The target was D,D-heptose 1,7-bisphosphate phosphatase from Phaeodactylibacter, and its partner was a minibinder of 63 residues.

Target sequence: MRKKYSALFLDRDGVVNQRLPDAYVADPASFKWMPGNPEAIVKLGHLFQRLLIVTNQQGVGKGRMSQQQLDDVHDFMLQGLAGMGGKVDGIYSCTDLKTQPGNCRKPSPEMGLKAKAAFPDIDFGRSLMVGDSLSDLQFAQNLGMPCAWLKGKNEEATAIKTAVQRGLPVAYEVESLQELYSILLEA

Starting binder sequence: MRDVTLEELLREFAKREGVKFEDLFVYTFFDPNGILLVVIYFEKDGEHLFRVYHKKDGRFYEE

Co-folded model of the target and the binder:
């Protein structure tokens, strides 16, 4: 069956896995799924031709974890999603420090452009970025891609709400990935 | 009078608030009318704060 949408871009922390207070997810034991989200991610993946993860992982750049530790976390995540019938087409991580000039961190479009280089059939206008932070929403804006704000209780929530009220374009504001799936299924 | 640049805004803001320029997190976007919006997200005295500016006639105005 032909897919409705081009690519789904997901933030990892706060979307796929639970954020850790004042810590980095540095091993599989620390990786805790957002409740209900793995199932919703698999369902969302059925609506999109590509499923991609784009994540800022400054912990590697700070020396708080190694690249191998990050790879192990991502292997664990991929195995879990695959066990549920999900397929992730690519994971793009930026390990640069946020203070590094020209860094690849969202809101830089760099990880999205890498994904498009790997999958030239990606059409950003028919794609969707899902995230819980201003950097995720600006990442989508910088690529000309619609975004969904996954509402959370992070410290940026008030700033995001203010920005949206003032005209930051957001295609969907949702409390959960299951809600997002329900909206997109009926579109 | 020449336009105020985004960098000039941010440096004055950092000075006013007593925070480092490089510690500001800045997000920009255009509203449906094409007005440039600037969200400055920063930390001061252990609190996460933000301010919003819009650009009009070459100048920035705090909202």
């Amino acid at each position: 069956m032909r897919k409705k949408y081009s690519a789904l871009f997901l933030d990892r922390d706060g979307v796929v896995n639970q954020r850790l207070p004042d810590a980095y997810v540095a091993d599989p034991a620390s990786f805790k799924w957002m409740p209900g989200n793995p199932e919703a991610i698999v369902k969302l993946g059925h609506l999109f031709q590509r499923l991609l993860i784009v994540t800022n992982q400054q912990g590697v750049g700070k020396g708080r974890m190694s690249q191998q530790q990050l790879d192990d976390v991502h292997d664990f995540m991929l195995q879990g999603l695959a066990g549920m019938g999900g397929k992730v087409d690519g994971i793009y991580s930026c390990t640069d420090l946020k203070t590094q000039p020209g860094n690849c961190r969202k809101p830089s479009p760099e990880m999205g452009l890498k994904a498009k280089a790997a999958f030239p059939d990606i059409d950003f206008g028919r794609s969707l970025m899902v995230g819980d932070s201003l950097s995720d929403l600006q990442f989508a804006q910088n690529l000309g891609m619609p975004c969904a704000w996954l509402k959370g209780k992070n410290e940026e929530a008030t700033a995001i709400k203010t920005a949206v009220q003032r005209g930051l374009p957001v295609a969907y504001e949702v409390e959960s990935l299951q809600e997002l799936y329900s909206i997109l299924l009926e579109a | 009078m020449r336009d105020v640049t985004l960098e000039e805004l941010l440096r004055e803001f950092a000075k006013r608030e007593g925070v480092k320029f490089e510690d500001l997190f800045v997000y920009t976007f255009f509203d449906p009318n094409g007005i440039l919006l600037v969200v400055i997200y920063f930390e001061k005295d252990g609190e996460h704060l933000f301010r919003v500016y819009h650009k009009k006639d070459g100048r920035f105005y705090e909202e």

The site on the target comprised helical surfaces around L134 to Q138 and E156 to R166, together with loop residues including K98, E155, G167 and L168. The binder met it mainly with its β-strands. All structures and outcomes described here were predicted by a model, and none was measured by experiment.

The first mutant carried E63I. At the binder's C-terminus, E63 had rested against target R166 and formed a salt bridge with it. The E63I form was predicted to grip the target far less tightly than the starting design, which remained the current lead. It could not be placed with confidence, plausibly because isoleucine offered no charge to pair with the arginine.

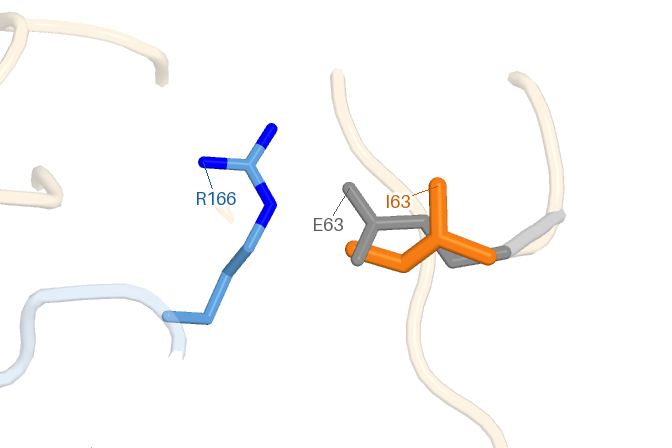
E63I laid onto the earlier pose beside target R166, with the old side chain gray, the new one orange and the target blue. Here and below, any dashes link polar atoms that lie close in one sampled model; the discussion ignores those that don't recur across predictions.

F29S replaced a phenylalanine on the binder's first strand that lay against target A163, R166, G167 and L168. Predicted binding trailed far behind that of the current lead. No reliable pose emerged, and serine was probably too small and polar to cover this patch.

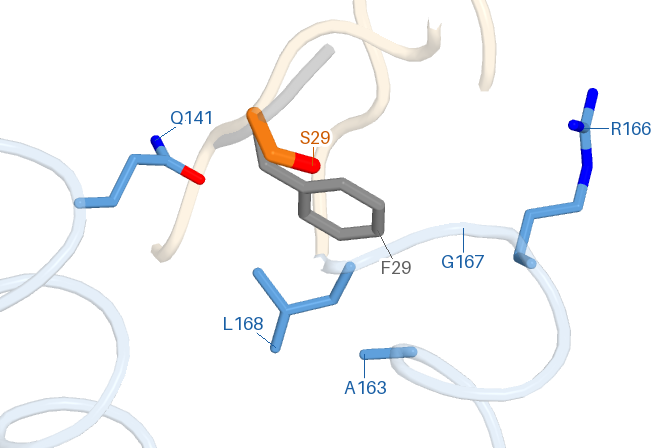
F29S superimposed on the earlier pose, near target A163, R166, G167 and L168.

E63Q exchanged the glutamate paired with target R166 for its amide counterpart. Once this substitution was made, the modelled interaction was severely undermined, and the binder's placement became uncertain. Since glutamine has nearly the shape of glutamate, the result pointed to the negative charge as the property that mattered.

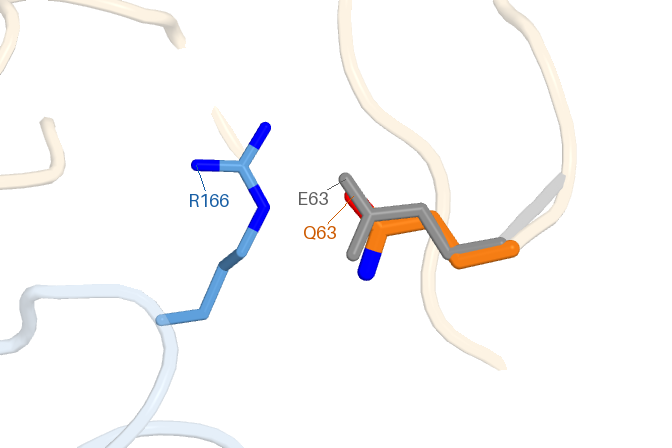
E63Q on the earlier pose, beside target R166.

The next mutant combined Y27Q, F29S and H48N. Binder Y27 had touched target L134, S135 and Q138, F29 the patch around L168, and H48, on the third strand, E155. In the presence of these substitutions, computed binding appeared greatly diminished, with no dependable pose. F29S had been very damaging alone, so little could be inferred about its companions.

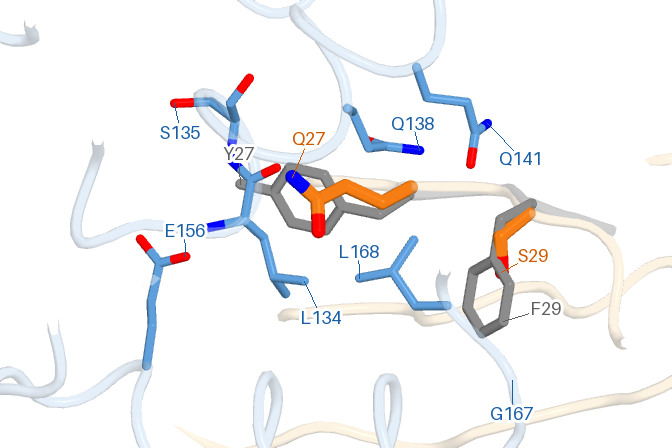
Y27Q and F29S on the earlier pose, with target L134, S135, Q138, G167 and L168.

Y41L altered a second-strand tyrosine that leaned on target E155 and E156. The prediction made it a likely improvement, and this mutant became the current lead. L41 kept the contact with E156, gave up E155 and reached target L134. A compact aliphatic side chain may have suited that nonpolar neighbour better than the phenol ring did.

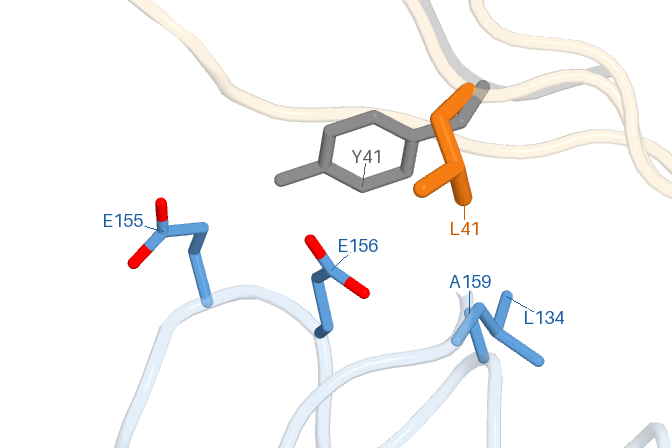
Y41L among target L134, E155, E156 and A159.

F50W enlarged a third-strand ring that sat against target T158, A159 and T162. Predicted affinity worsened sharply relative to the current lead. The mutant had no trustworthy pose, and one possible reason was that the indole did not fit against this face of the helix.

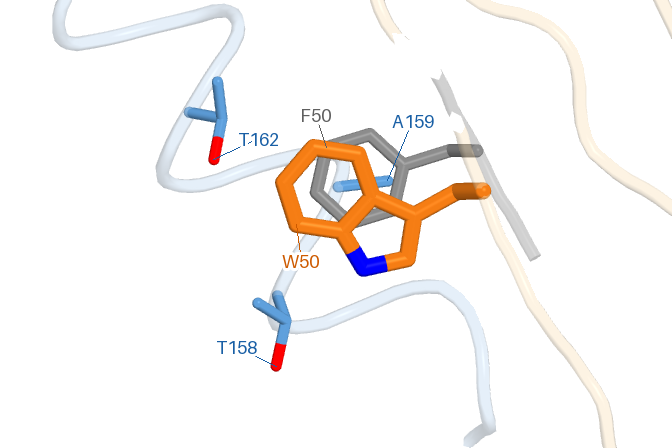
F50W beside target T158, A159 and T162.

L37I changed the branching of a second-strand side chain in contact with target R166. This form was expected to grip the target more tightly, and it became the current lead, retaining Y41L. I37 still touched R166, while elsewhere binder E22 gained a backbone hydrogen bond to target K98. The local contacts did not explain the gain, although the preference of β-branched residues for strands may have contributed.

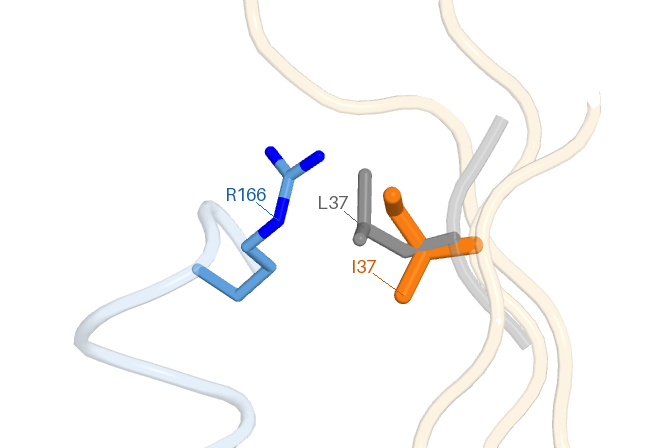
L37I next to target R166.

L24G, F25I and Y27P were introduced together. Binder L24, in a loop, had made a backbone hydrogen bond to target K98, F25 had lain against the same lysine, and Y27 had covered P107, L134, S135 and Q138. Modelled binding fell far short of that of the current lead. G24 made no lasting contact, I25 only grazed P107, P27 retained just L134, and the bond from binder E22 to K98 vanished. A flexible glycine and a proline could both have unsettled the first strand, but their effects were not separated from that of F25I.

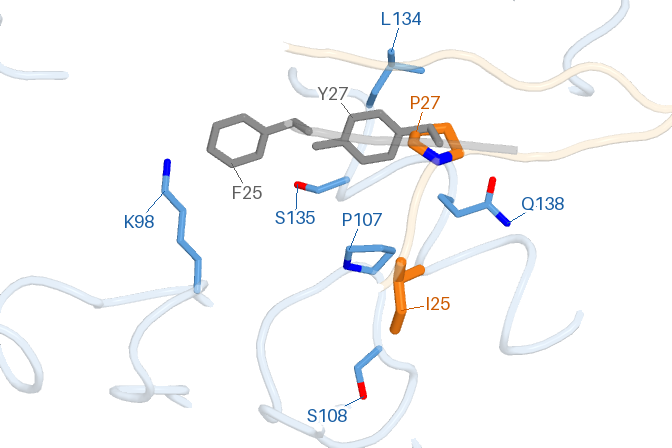
Y27P and F25I with target K98, P107, L134, S135 and Q138.

Another mutant joined I37P, F50L and E63W. Binder I37 and E63 had both engaged target R166, while F50 had faced T158, A159 and T162. With these substitutions made, the predicted interaction was greatly weakened, and no clear binding mode remained. The lost charge, a proline within a strand and the missing ring were all possible causes.

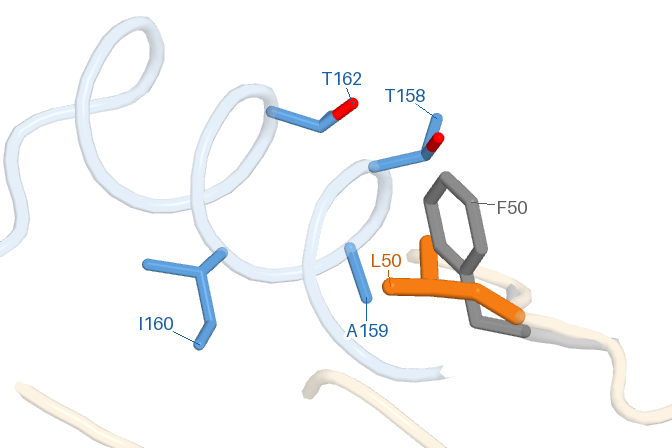
F50L overlaid on the earlier pose, near target T158, A159, I160 and T162.

E63K reversed the charge of the terminal residue that paired with target R166. In its presence, computed binding appeared much diminished against the current lead. The pose was unresolved, but a lysine would probably have repelled the arginine, in keeping with the apparent need for an acid seen with E63I and E63Q.

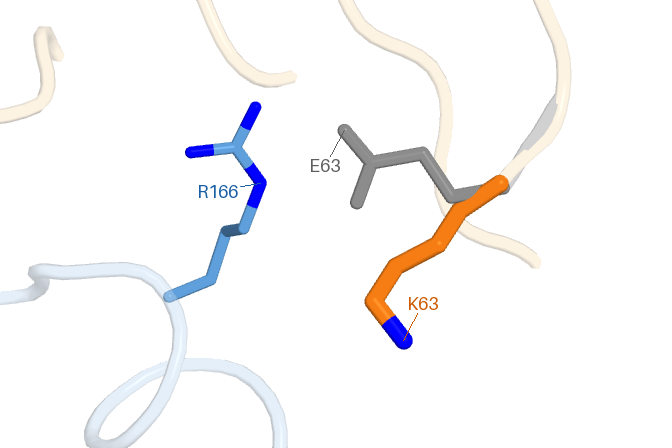
E63K placed on the earlier pose, next to target R166.

R16E, F25D and G46D were then combined. Binder R16, in the first helix, and G46, in a loop, had no steady contact with the target, whereas F25 lay against K98. The set was predicted to be an improvement and was carried forward, with Y41L and L37I, in the current lead. D25 formed a salt bridge with target K98, and the backbone hydrogen bond to that lysine passed from binder E22 to D23. E16 and D46 made no persistent contacts. The new ion pair was the most direct explanation, though F25D was never tested alone.

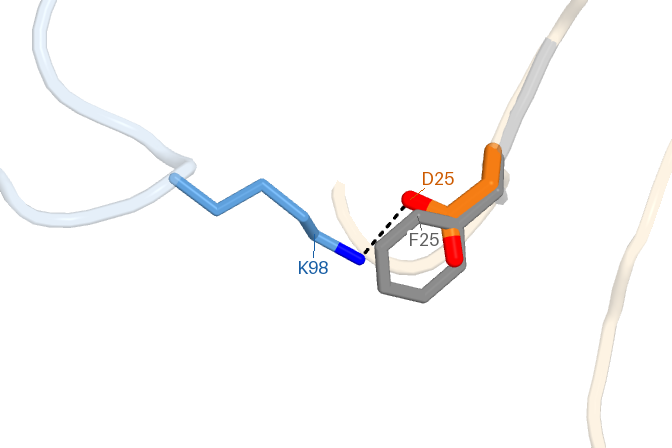
F25D beside target K98.

D46G restored glycine at a binder loop position that had no lasting hold on the target. Predicted affinity was roughly maintained, and the current lead kept D46. The glycine likewise formed no steady contact, which suggested that the preceding gain had come from F25D, R16E or both.

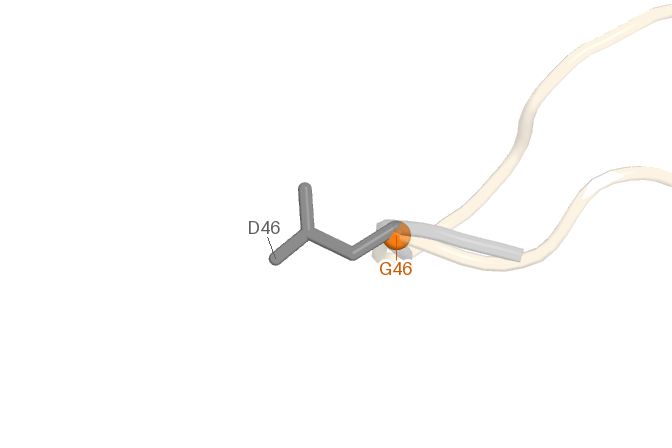
D46G, with no target residue near enough to be drawn.

Y27Q, now alone, removed the first-strand ring that spanned target P107, L134, S135 and Q138. This form was modelled as holding the target far less tightly than the current lead. Q27 kept L134 and Q138 but lost P107 and S135, and a new contact between binder V39 and target L134 did not compensate. The breadth of the aromatic ring seemed to matter here.

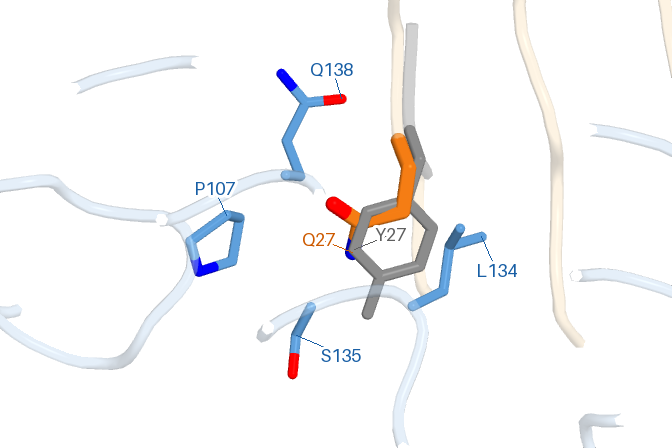
Y27Q among target P107, L134, S135 and Q138.

F29K put a lysine where the binder's ring had met target A163, R166, G167 and L168. Predicted binding lagged far behind that of the current lead, and no convincing pose was found. As with serine, the loss of a broad nonpolar surface was a likely cause, perhaps compounded by positive charge near R166.

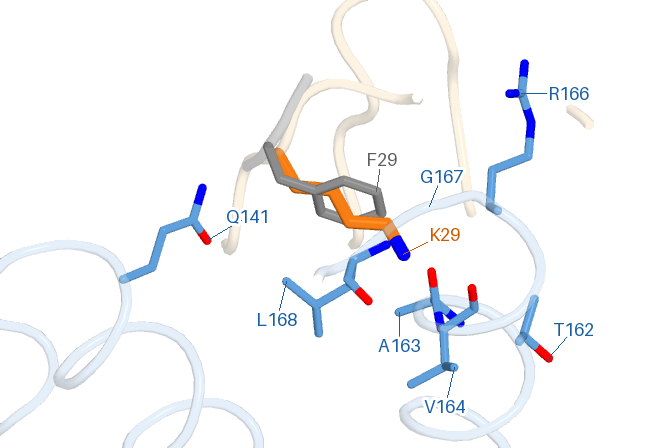
F29K on the earlier pose, surrounded by target A163, R166, G167 and L168.

I37E, H48K and F50Y changed binder residues that touched, respectively, target R166, E155 and the helical face of T158, A159 and T162. Once they were made, the computed interaction was undermined, and the current lead stood. Each new residue kept its predecessor's contacts. E37 added a salt bridge to R166, K48 one to E155, and Y50 a hydrogen bond to T162, but binder D31 lost its salt bridge to R166. E37 may simply have displaced D31, and the new polar pairs may not have repaid the cost of shedding water. No single substitution could be blamed.

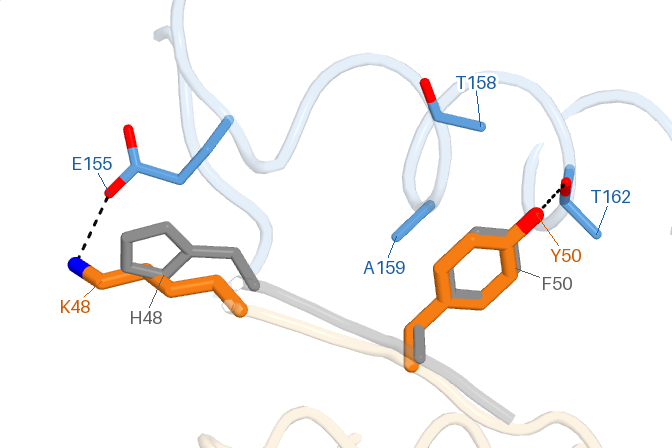
F50Y and H48K with target E155, T158, A159 and T162.

E22R, T28N and E63K were made together. Binder E22 had only brushed target K98 and T99, T28 had made a backbone hydrogen bond to Q138, and E63 had paired with R166. In their presence, predicted binding appeared far weaker than that of the current lead, and the binder could not be reliably positioned. E63K had done great harm alone, leaving the effects of the other substitutions unknown.

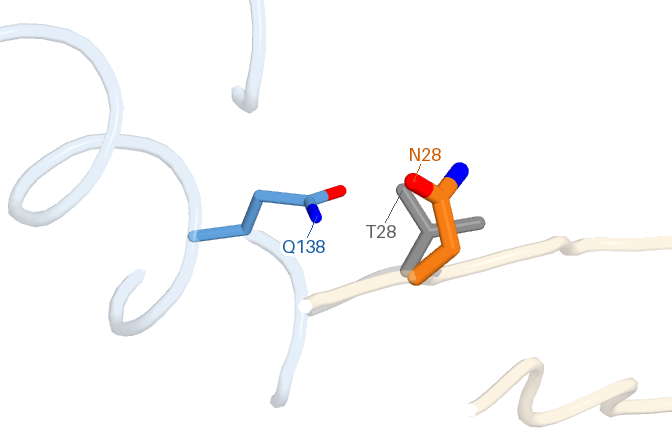
T28N set onto the earlier pose, beside target Q138.

The best design overall carried R16E, F25D, L37I, Y41L and G46D. It ranked far above the starting design in predicted binding, and its interface was modelled with confidence.

Final binder sequence: MRDVTLEELLREFAKEEGVKFEDLDVYTFFDPNGILIVVILFEKDDEHLFRVYHKKDGRFYEE

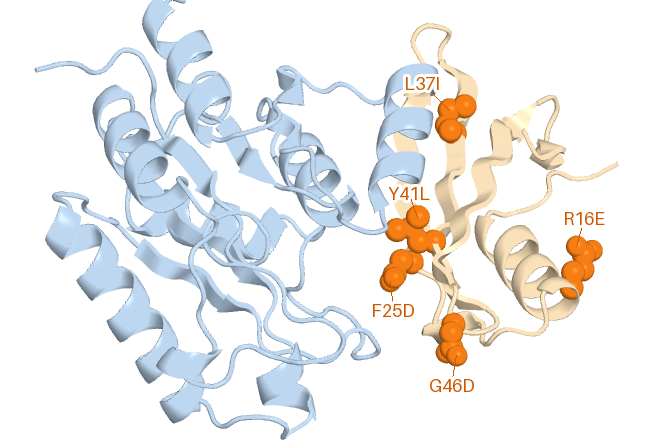
The final complex, with the target pale blue, the binder pale orange and the side chains that differ from the start as orange spheres.

For this target, the predictions favored a sheet bearing aromatic side chains, flanked by acids facing the target's basic residues. Binder Y27 covered the patch around target L134, F29 the patch around L168, and F50 the helix at A159. Isoleucine was preferred to leucine at binder position 37, and leucine to tyrosine at 41. Binder D31 and E63 paired with target R166, and D25 with K98, the evidence for an acid being strongest at 63. Backbone hydrogen bonds from binder D23 to target K98 and from T28 to Q138, with H48 against E155, completed the interface.

The predictions disfavored neutral or positive replacements at binder position 63, polar side chains in place of the rings at 27 and 29, and tryptophan at 50. Prolines in the strands and extra polar pairs at 37, 48 and 50 also fared poorly, although these were seen only in combined mutants.